Tuning a helical minibinder against a Rap1a immunity protein domain

A protein surface that mixes aromatic rings with charged groups sets a binder two chemical tasks at once. It has to shelter the nonpolar patches from water, and it has to give nearby charges acceptable partners. The target here, a Rap1a immunity protein domain-containing protein from Hyphomicrobiales, presents such a surface, and the binder is a helical minibinder of 94 residues. Every structure and outcome described below is a computational prediction, and none has been measured.

Target sequence: MPHLPRLSSGRSQALGLALSLLAGTQANAQSAGDVLDKMTPEQSTSYINGVVEGLAYARWLQDKPDRTGMACIYDWNYGDDAKANSRRLIAWLERHPDKPVGALVHTLIKKDCGA

Starting binder sequence: SKKEEIKVYEEAIKKLKELIELYESKDNSPETKKAMKEMVKKLIAFLKKNFGDKLGFLIDALAKAVDTDPQLPEFYMQMLLDRLENEVKKLKKQ

In silico complex, binder last:
Amino acid sequence: MPHLPRLSSGRSQALGLALSLLAGTQANAQSAGDVLDKMTPEQSTSYINGVVEGLAYARWLQDKPDRTGMACIYDWNYGDDAKANSRRLIAWLERHPDKPVGALVHTLIKKDCGA
Amino acid sequence: SKKEEIKVYEEAIKKLKELIELYESKDNSPETKKAMKEMVKKLIAFLKKNFGDKLGFLIDALAKAVDTDPQLPEFYMQMLLDRLENEVKKLKKQ
């Protein structure tokens, strides 16, 4: 089983669609279809929470000392609109079962919290 | 009471802001970093006592981050601050 550490795309650690076709890499385990169909609700929630918290951290590193973007991303997942956002995300994942969840989550967060 | 609860939130917010300012200062000496780590550990004890059931996940994340790169503990302190400020605003509107 190949380990991820040799990938040249590691500089930004942005998990794109790169290398999804090589050697049965991570693409299927991280796709929207995998999250919706192959994970328990607990597993999928933990995975999505990790993606969102990583995006919030990356945004804070980009914007510090301005916390506005980080707070928007964190509250997107845990704030008053979290249930509505979760439903939007699930619908979005259902429409794009072949796409990486990280990219799909990032798209919705970009729309709601900017870049 | 509600007033007493708000005061605990405000104390936590004050402690977080003061410590965040130290983490953002330009003093990166090993002695200052060690003192900041000890101050974070005291803050963690205060937060666990008063907010352990509400914010336990974030408090534990901060505790695990204390001995790492200073940006990571500051990130968790910023997240805690955001949550506490939002909750105290809600309490004041009640």

The starting design meets the target with its third helix. Binder L72, E74, F75 and Q78 lie against a patch formed by target A56, Y57, W60, R67 and M70, while binder M79 and R83 rest on target Y74. Binder D82 and N86 sit near target D75, and binder K90 pairs with target D80. Substitutions always refer to the binder, and each mutant is compared with the current lead, the best design up to that point.

The first mutant carries F75W. Once it is in the sequence, predicted affinity is lower. The binder's phenylalanine sits among target A56, Y57, W60 and M70, whereas the tryptophan version cannot be placed on the target reliably. The larger indole may not fit the space, and the starting design remains the lead.

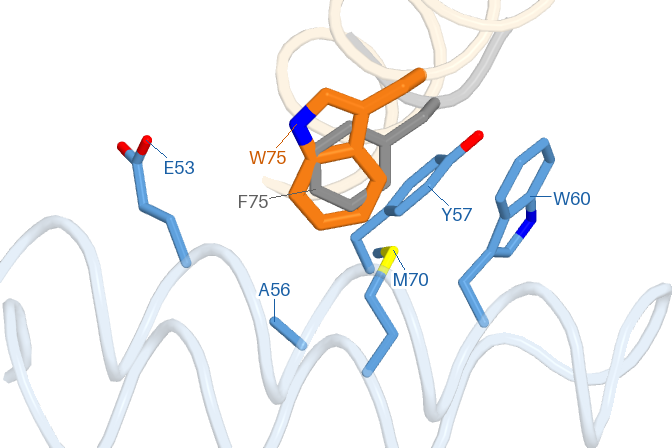
F75W beside target E53, A56, Y57, W60 and M70, with the old side chain in gray, the new one in orange and target residues in blue. Throughout, dashed lines are the polar contacts of just the one model drawn; the discussion ignores those that don't recur across predictions.

With Q78S in place, predicted binding rises. Glutamine lies against target W60 and R67, while the short serine only grazes these and target M70. Binder F75 loses contact with target M70, but binder E74 gains a salt bridge to target K64. Removing bulk plausibly lets the helix settle into a better position. This mutant becomes the current lead.

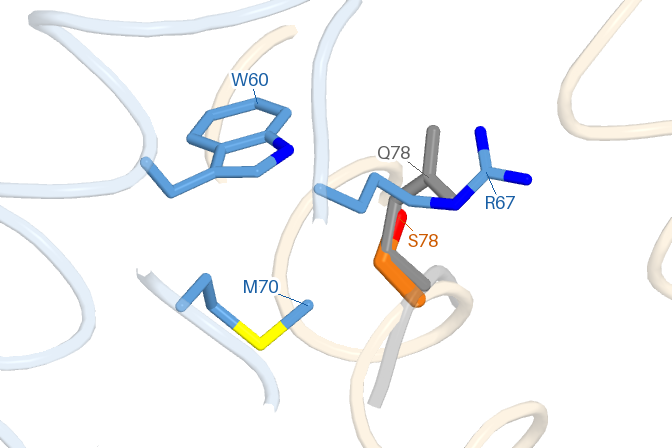
Q78S with target W60, R67 and M70.

The M79L mutant is predicted to be strongly affinity-enhancing. Methionine contacts target Y74, and leucine reaches target M70 as well. Binder F75 and S78 now also rest against that methionine, and binder R83 forms a salt bridge with target D75. Leucine is branched, less flexible and well suited to a helix, so it probably fills this nonpolar spot more snugly. The substitution is kept.

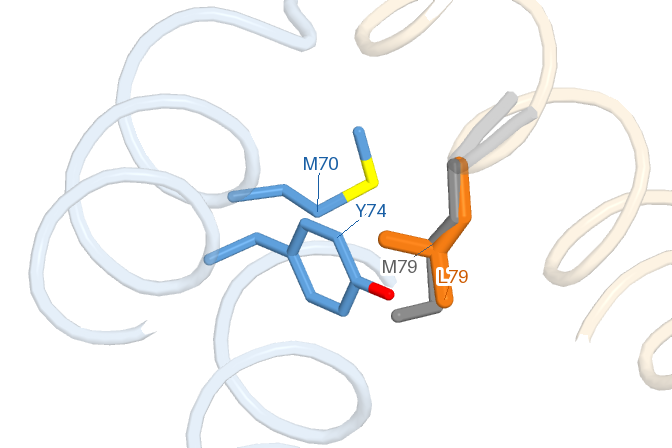
M79L with target M70 and Y74.

Once N86R is introduced, computed affinity drops. Arginine turns a hydrogen bond with target D75 into a salt bridge, which looks attractive in isolation. However, binder R83 loses its contact with target Y74, and binder K90 loses its salt bridge to target D80. The new pair appears to cost more than it returns in this setting, and the lead stays as it is.

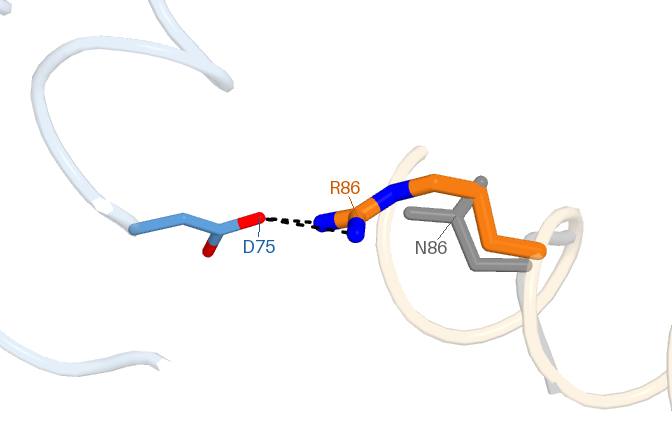
N86R with target D75, the old binder superimposed on the new pose.

With E24W, in the binder's first helix, modelled binding falls. Glutamate only brushes target P65, whereas tryptophan lies against the target loop at K64 and P65. The added contact does not explain the loss, but it shows that touching more of the target need not help. The substitution is dropped.

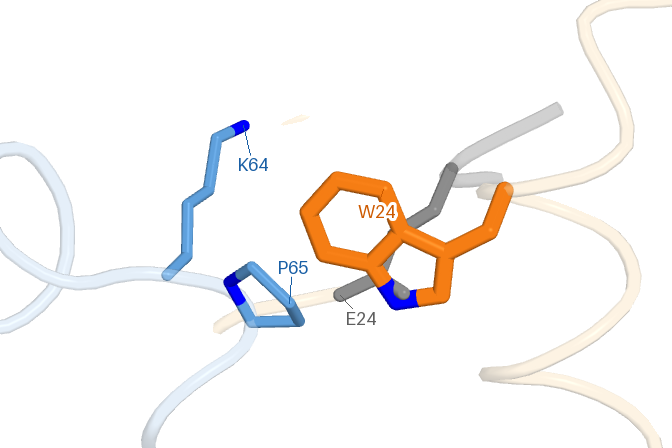
E24W with target K64 and P65.

The next mutant combines E24T, E74R and R83W, and the prediction classes it as strongly affinity-reducing. In the lead, binder E24 skims target P65, E74 touches target W60 and pairs with target K64, and R83 touches target Y74 and pairs with target D75. The mutant has no dependable binding position. It removes both salt-bridging side chains together, so this result alone cannot assign the blame, and the set is discarded.

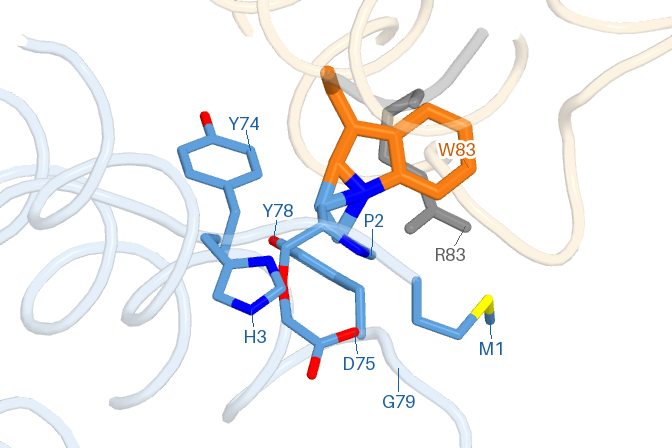
R83W, one of the combined substitutions, with target residues including Y74, D75, Y78 and G79.

When E74R is made alone, predicted affinity is far lower. Arginine still lies against target W60, but it puts a positive charge beside target K64, where glutamate offered a negative one. Binder Q71 also leaves target W60. New contacts from binder L81 and E85 to target R67 do not compensate. Charge repulsion is the likely cause, and this substitution could by itself account for the preceding result. The lead keeps E74.

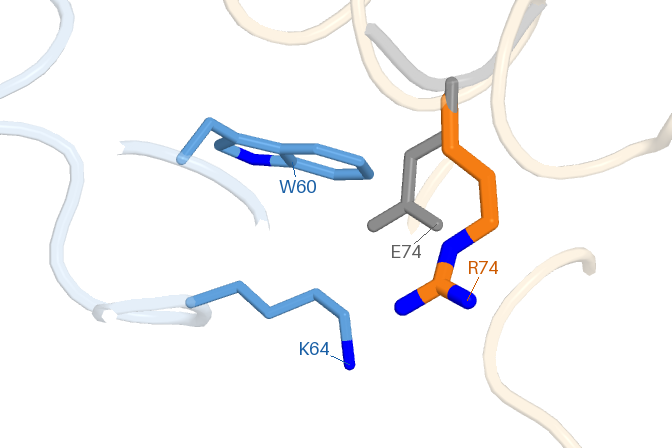
E74R with target W60 and K64.

With R83Q in place, computed binding stays about level. Glutamine preserves the contact with target Y74 and replaces the salt bridge to target D75 with a hydrogen bond. A long polar side chain seems sufficient here, with or without a charge. The lead retains R83.

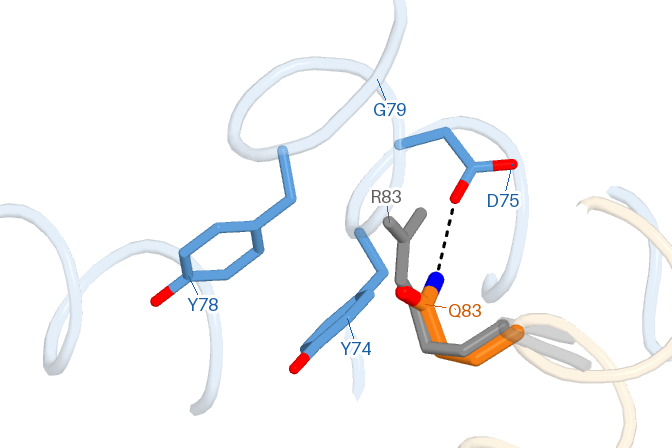
R83Q with target Y74, D75, Y78 and G79.

The D82H mutant is classed as affinity-enhancing in the prediction. Aspartate touches target A71 but holds a negative charge close to target D75. Histidine keeps the A71 contact, lies against target Y74 and D75, and hydrogen-bonds to D75. Binder Q71 gains contact with target L61, while binder R83 gives up its contacts with target Y74 and D75. Replacing a repelling neighbor with a hydrogen-bonding ring probably outweighs that loss, and this mutant becomes the current lead.

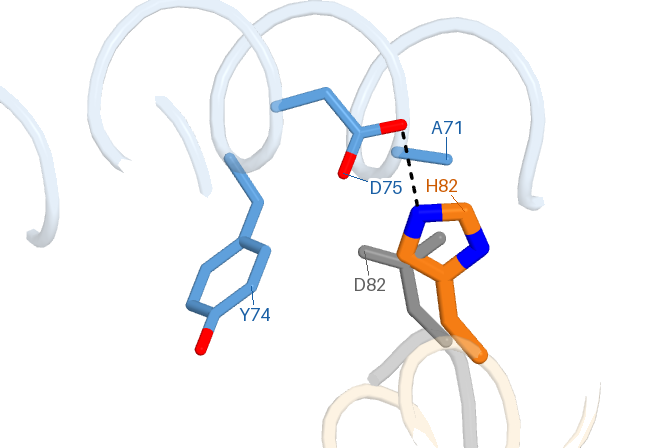
D82H with target A71, Y74 and D75.

Once E74Q is in the sequence, expected affinity is lower. Glutamine is close to glutamate in shape and still touches target W60, but it cannot form the salt bridge to target K64. The binder shifts on the target, and its Q71 loses contact with target L61. Such a conservative swap points to the charge itself as the useful feature, and it is not adopted.

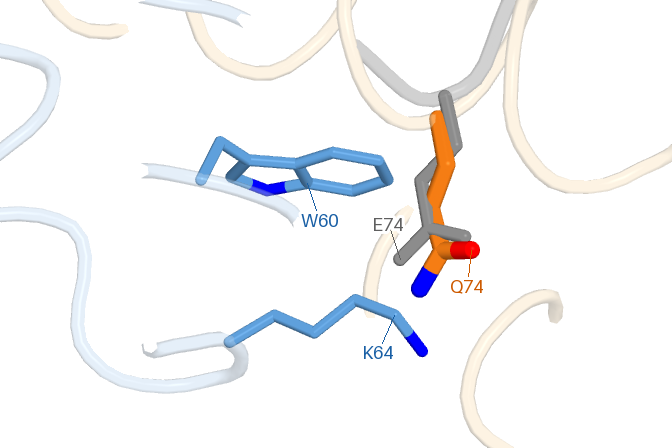
E74Q with target W60 and K64.

With A61S, E74Q and N86R together, predicted binding is about level. Position 61, in the binder's second helix, makes no lasting target contact as either residue. The salt bridge to target K64 and the contact between binder Q71 and target L61 are again lost. Arginine 86, though, forms a salt bridge with target D75, which the asparagine in this lead only grazes. Since E74Q alone is unfavorable, its companions seem to offset it, with N86R the more plausible contributor. The lead is unchanged.

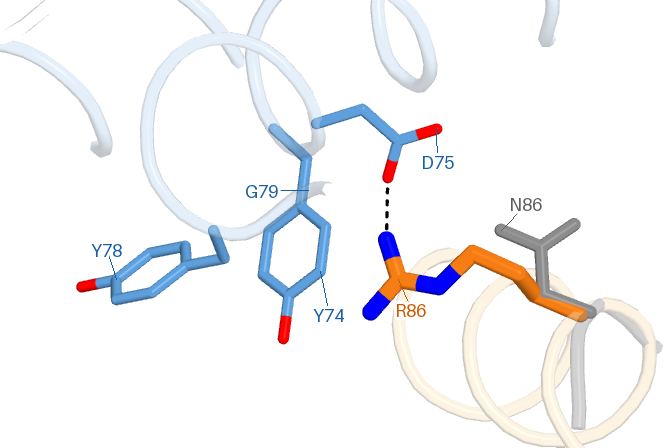
N86R, one of the combined substitutions, with target Y74, D75, Y78 and G79.

The mutant bearing M36K, Q71D and N86R is predicted to be affinity-enhancing. Binder position 36 has no persistent target contact before or after. At position 71, glutamine touches target W60 and L61, and aspartate keeps these while adding target Y57 and a salt bridge to target K64. Binder R86 again pairs with target D75. It may fit better than it first did because H82 has replaced D82 and R83 has released that aspartate. No substitution can be credited individually, and all three enter the current lead.

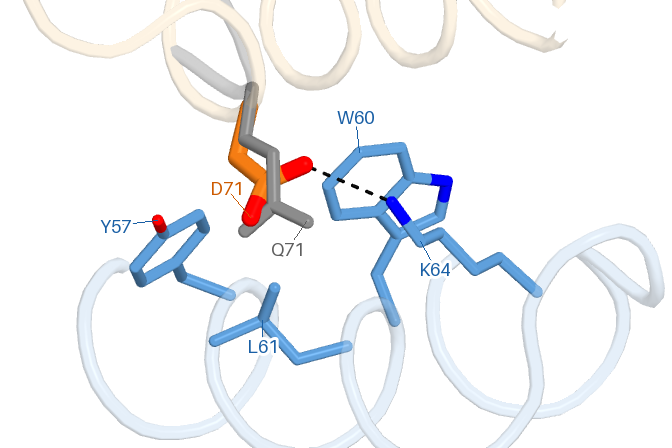
Q71D, one of the combined substitutions, with target Y57, W60, L61 and K64.

When E74Q is made in this new lead, modelled affinity is lower. The contact with target W60 survives, but position 74 loses its salt bridge to target K64, and binder D71 slips off target Y57. A nearby aspartate apparently cannot stand in for the glutamate, so E74 stays.

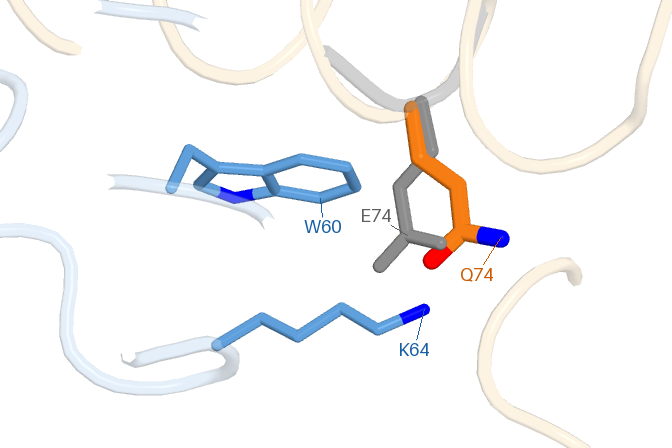
E74Q in the lead containing D71, with target W60 and K64.

With P70D in place, predicted binding hardly changes. Neither proline nor aspartate at this position in the binder's third helix holds a contact with the target. Binder D71 loses its contact with target Y57 at no evident cost, which suggests that this contact is a minor one. The lead keeps its proline.

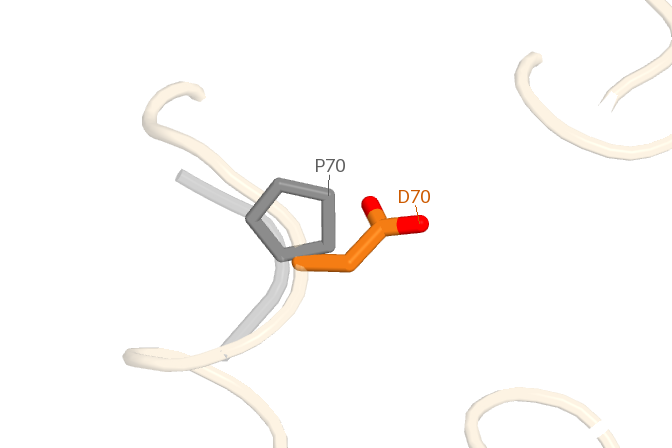
P70D, with the old binder superimposed on the new pose and no target residue near enough to draw.

The combination of F46T, A61S and E74Q is computed to be affinity-reducing. Binder positions 46 and 61, both in the second helix, have no steady hold on the target in either form. Binder S78 gains contact with target R67 and D71 loses target Y57, while glutamine 74 keeps target W60 but forfeits the salt bridge to target K64. The outcome matches E74Q alone, so the separate effects of the other substitutions remain unknown. None is carried forward.

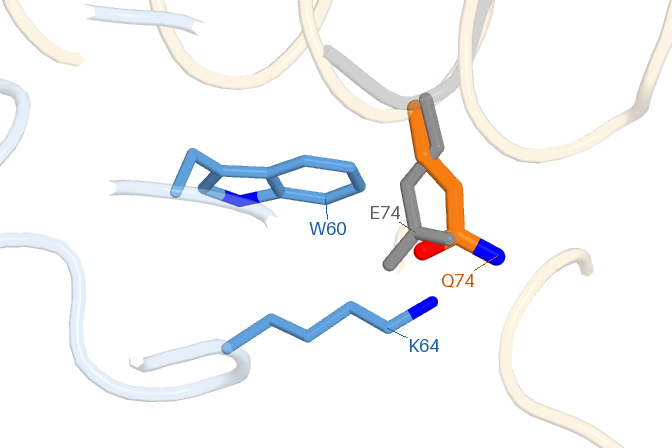
E74Q, one of the combined substitutions, with target W60 and K64.

Once A45P is in the sequence, predicted affinity is essentially unchanged. This position in the binder's second helix does not engage the target as either residue. Binder R83 regains target Y74, and D71 loses target Y57. Proline generally strains a helix, so a level binding prediction should not be taken as proof of an equally stable fold. The lead retains alanine.

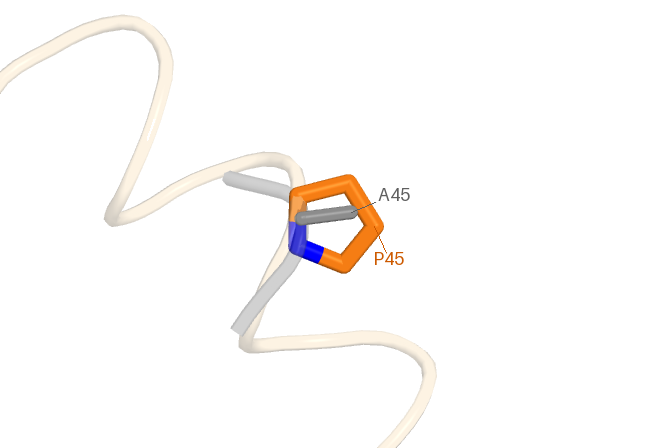
A45P, with no target residue near enough to draw.

With K37Q, computed binding holds level. Neither side chain makes a lasting contact with the target from the binder's second helix, and the interface is undisturbed. The positive charge here appears to matter little for recognition, and the lead stays the same.

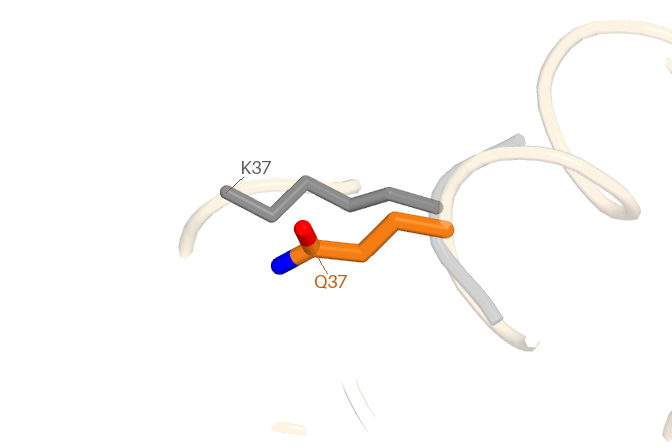
K37Q, with no target residue near enough to draw.

The F75V mutant is predicted to be strongly affinity-reducing. In the current lead, the phenylalanine is surrounded by target E53, A56, Y57, W60 and M70. With valine, no convincing complex emerges. Valine is nonpolar too, but it is much shorter and less suited to a helix, and it probably leaves the pocket unfilled. Together with F75W, this suggests a pocket that is selective for size and shape. F75 is retained.

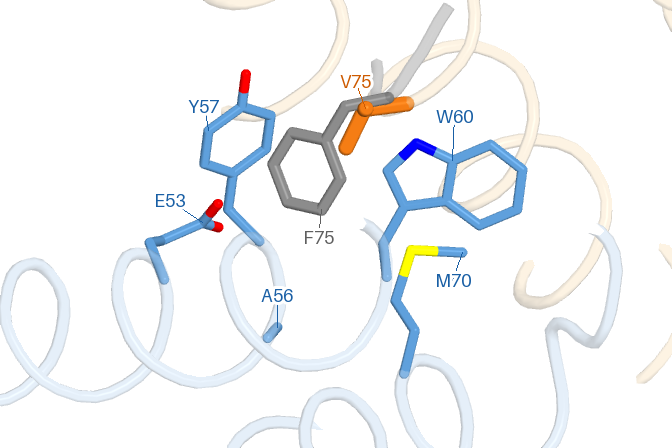
F75V with target E53, A56, Y57, W60 and M70.

Once S78N is introduced, predicted affinity is lower. Serine rests on target M70, and asparagine extends to target W60 and R67 as well, much as the original glutamine did. Binder D71 loses target Y57, and the salt bridge between binder E74 and target K64 breaks. That bridge was also absent with glutamine, so the larger amides probably hold the helix in a less favorable position. Serine stays.

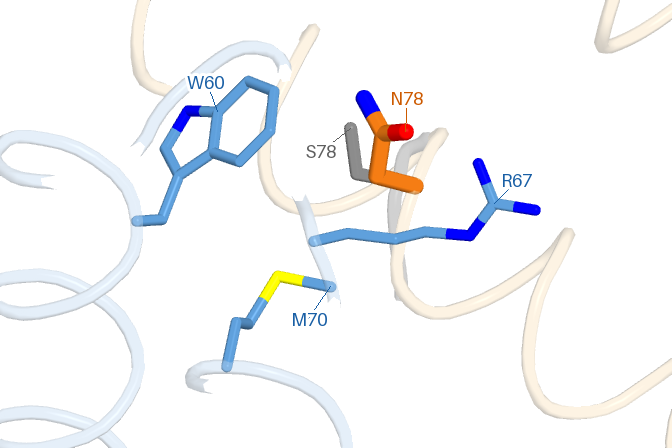
S78N with target W60, R67 and M70.

The best design overall carries M36K, Q71D, Q78S, M79L, D82H and N86R. It is predicted to bind far better than the starting design, and its interface is modelled with confidence.

Final binder sequence: SKKEEIKVYEEAIKKLKELIELYESKDNSPETKKAKKEMVKKLIAFLKKNFGDKLGFLIDALAKAVDTDPDLPEFYMSLLLHRLEREVKKLKKQ

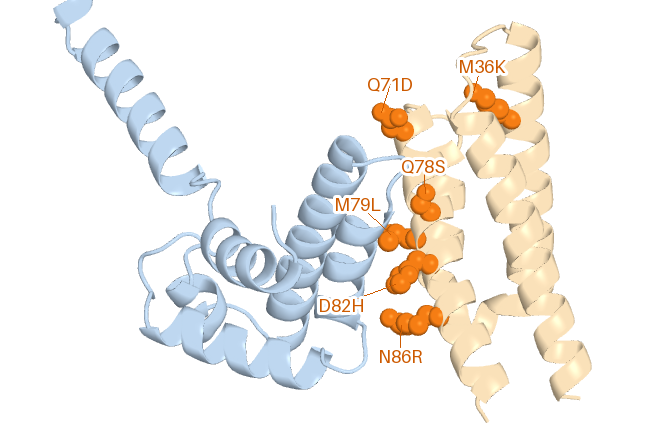
The final complex, with the target in pale blue, the binder in pale orange and side chains that differ from the start as orange spheres.

For this target, the predictions favor a helix with a closely fitted nonpolar center and complementary charges at its ends. The center needs phenylalanine at binder position 75, in the pocket lined by target A56, Y57, W60 and M70. It does best with leucine at 79, against target M70 and Y74, and a small residue such as serine at 78. Binder Y76 also hydrogen-bonds to target E53 in the final model, although no mutant tests it.

At one end, target K64 favors glutamate at binder position 74, joined in the final design by aspartate at 71. At the other, target D75 favors histidine at 82 over another acid, and binder K90 pairs with target D80. Arginine at 86 depends on its context, and like D71 it enters the lead only as part of a group. Position 83 tolerates glutamine where tested, and single substitutions at 37, 45 and 70 make little difference.

The predictions argue against tryptophan or valine at binder position 75, a neutral or positive residue at 74, the larger amides at 78 and tryptophan at 24. An added contact is best judged by what happens to the rest of the interface.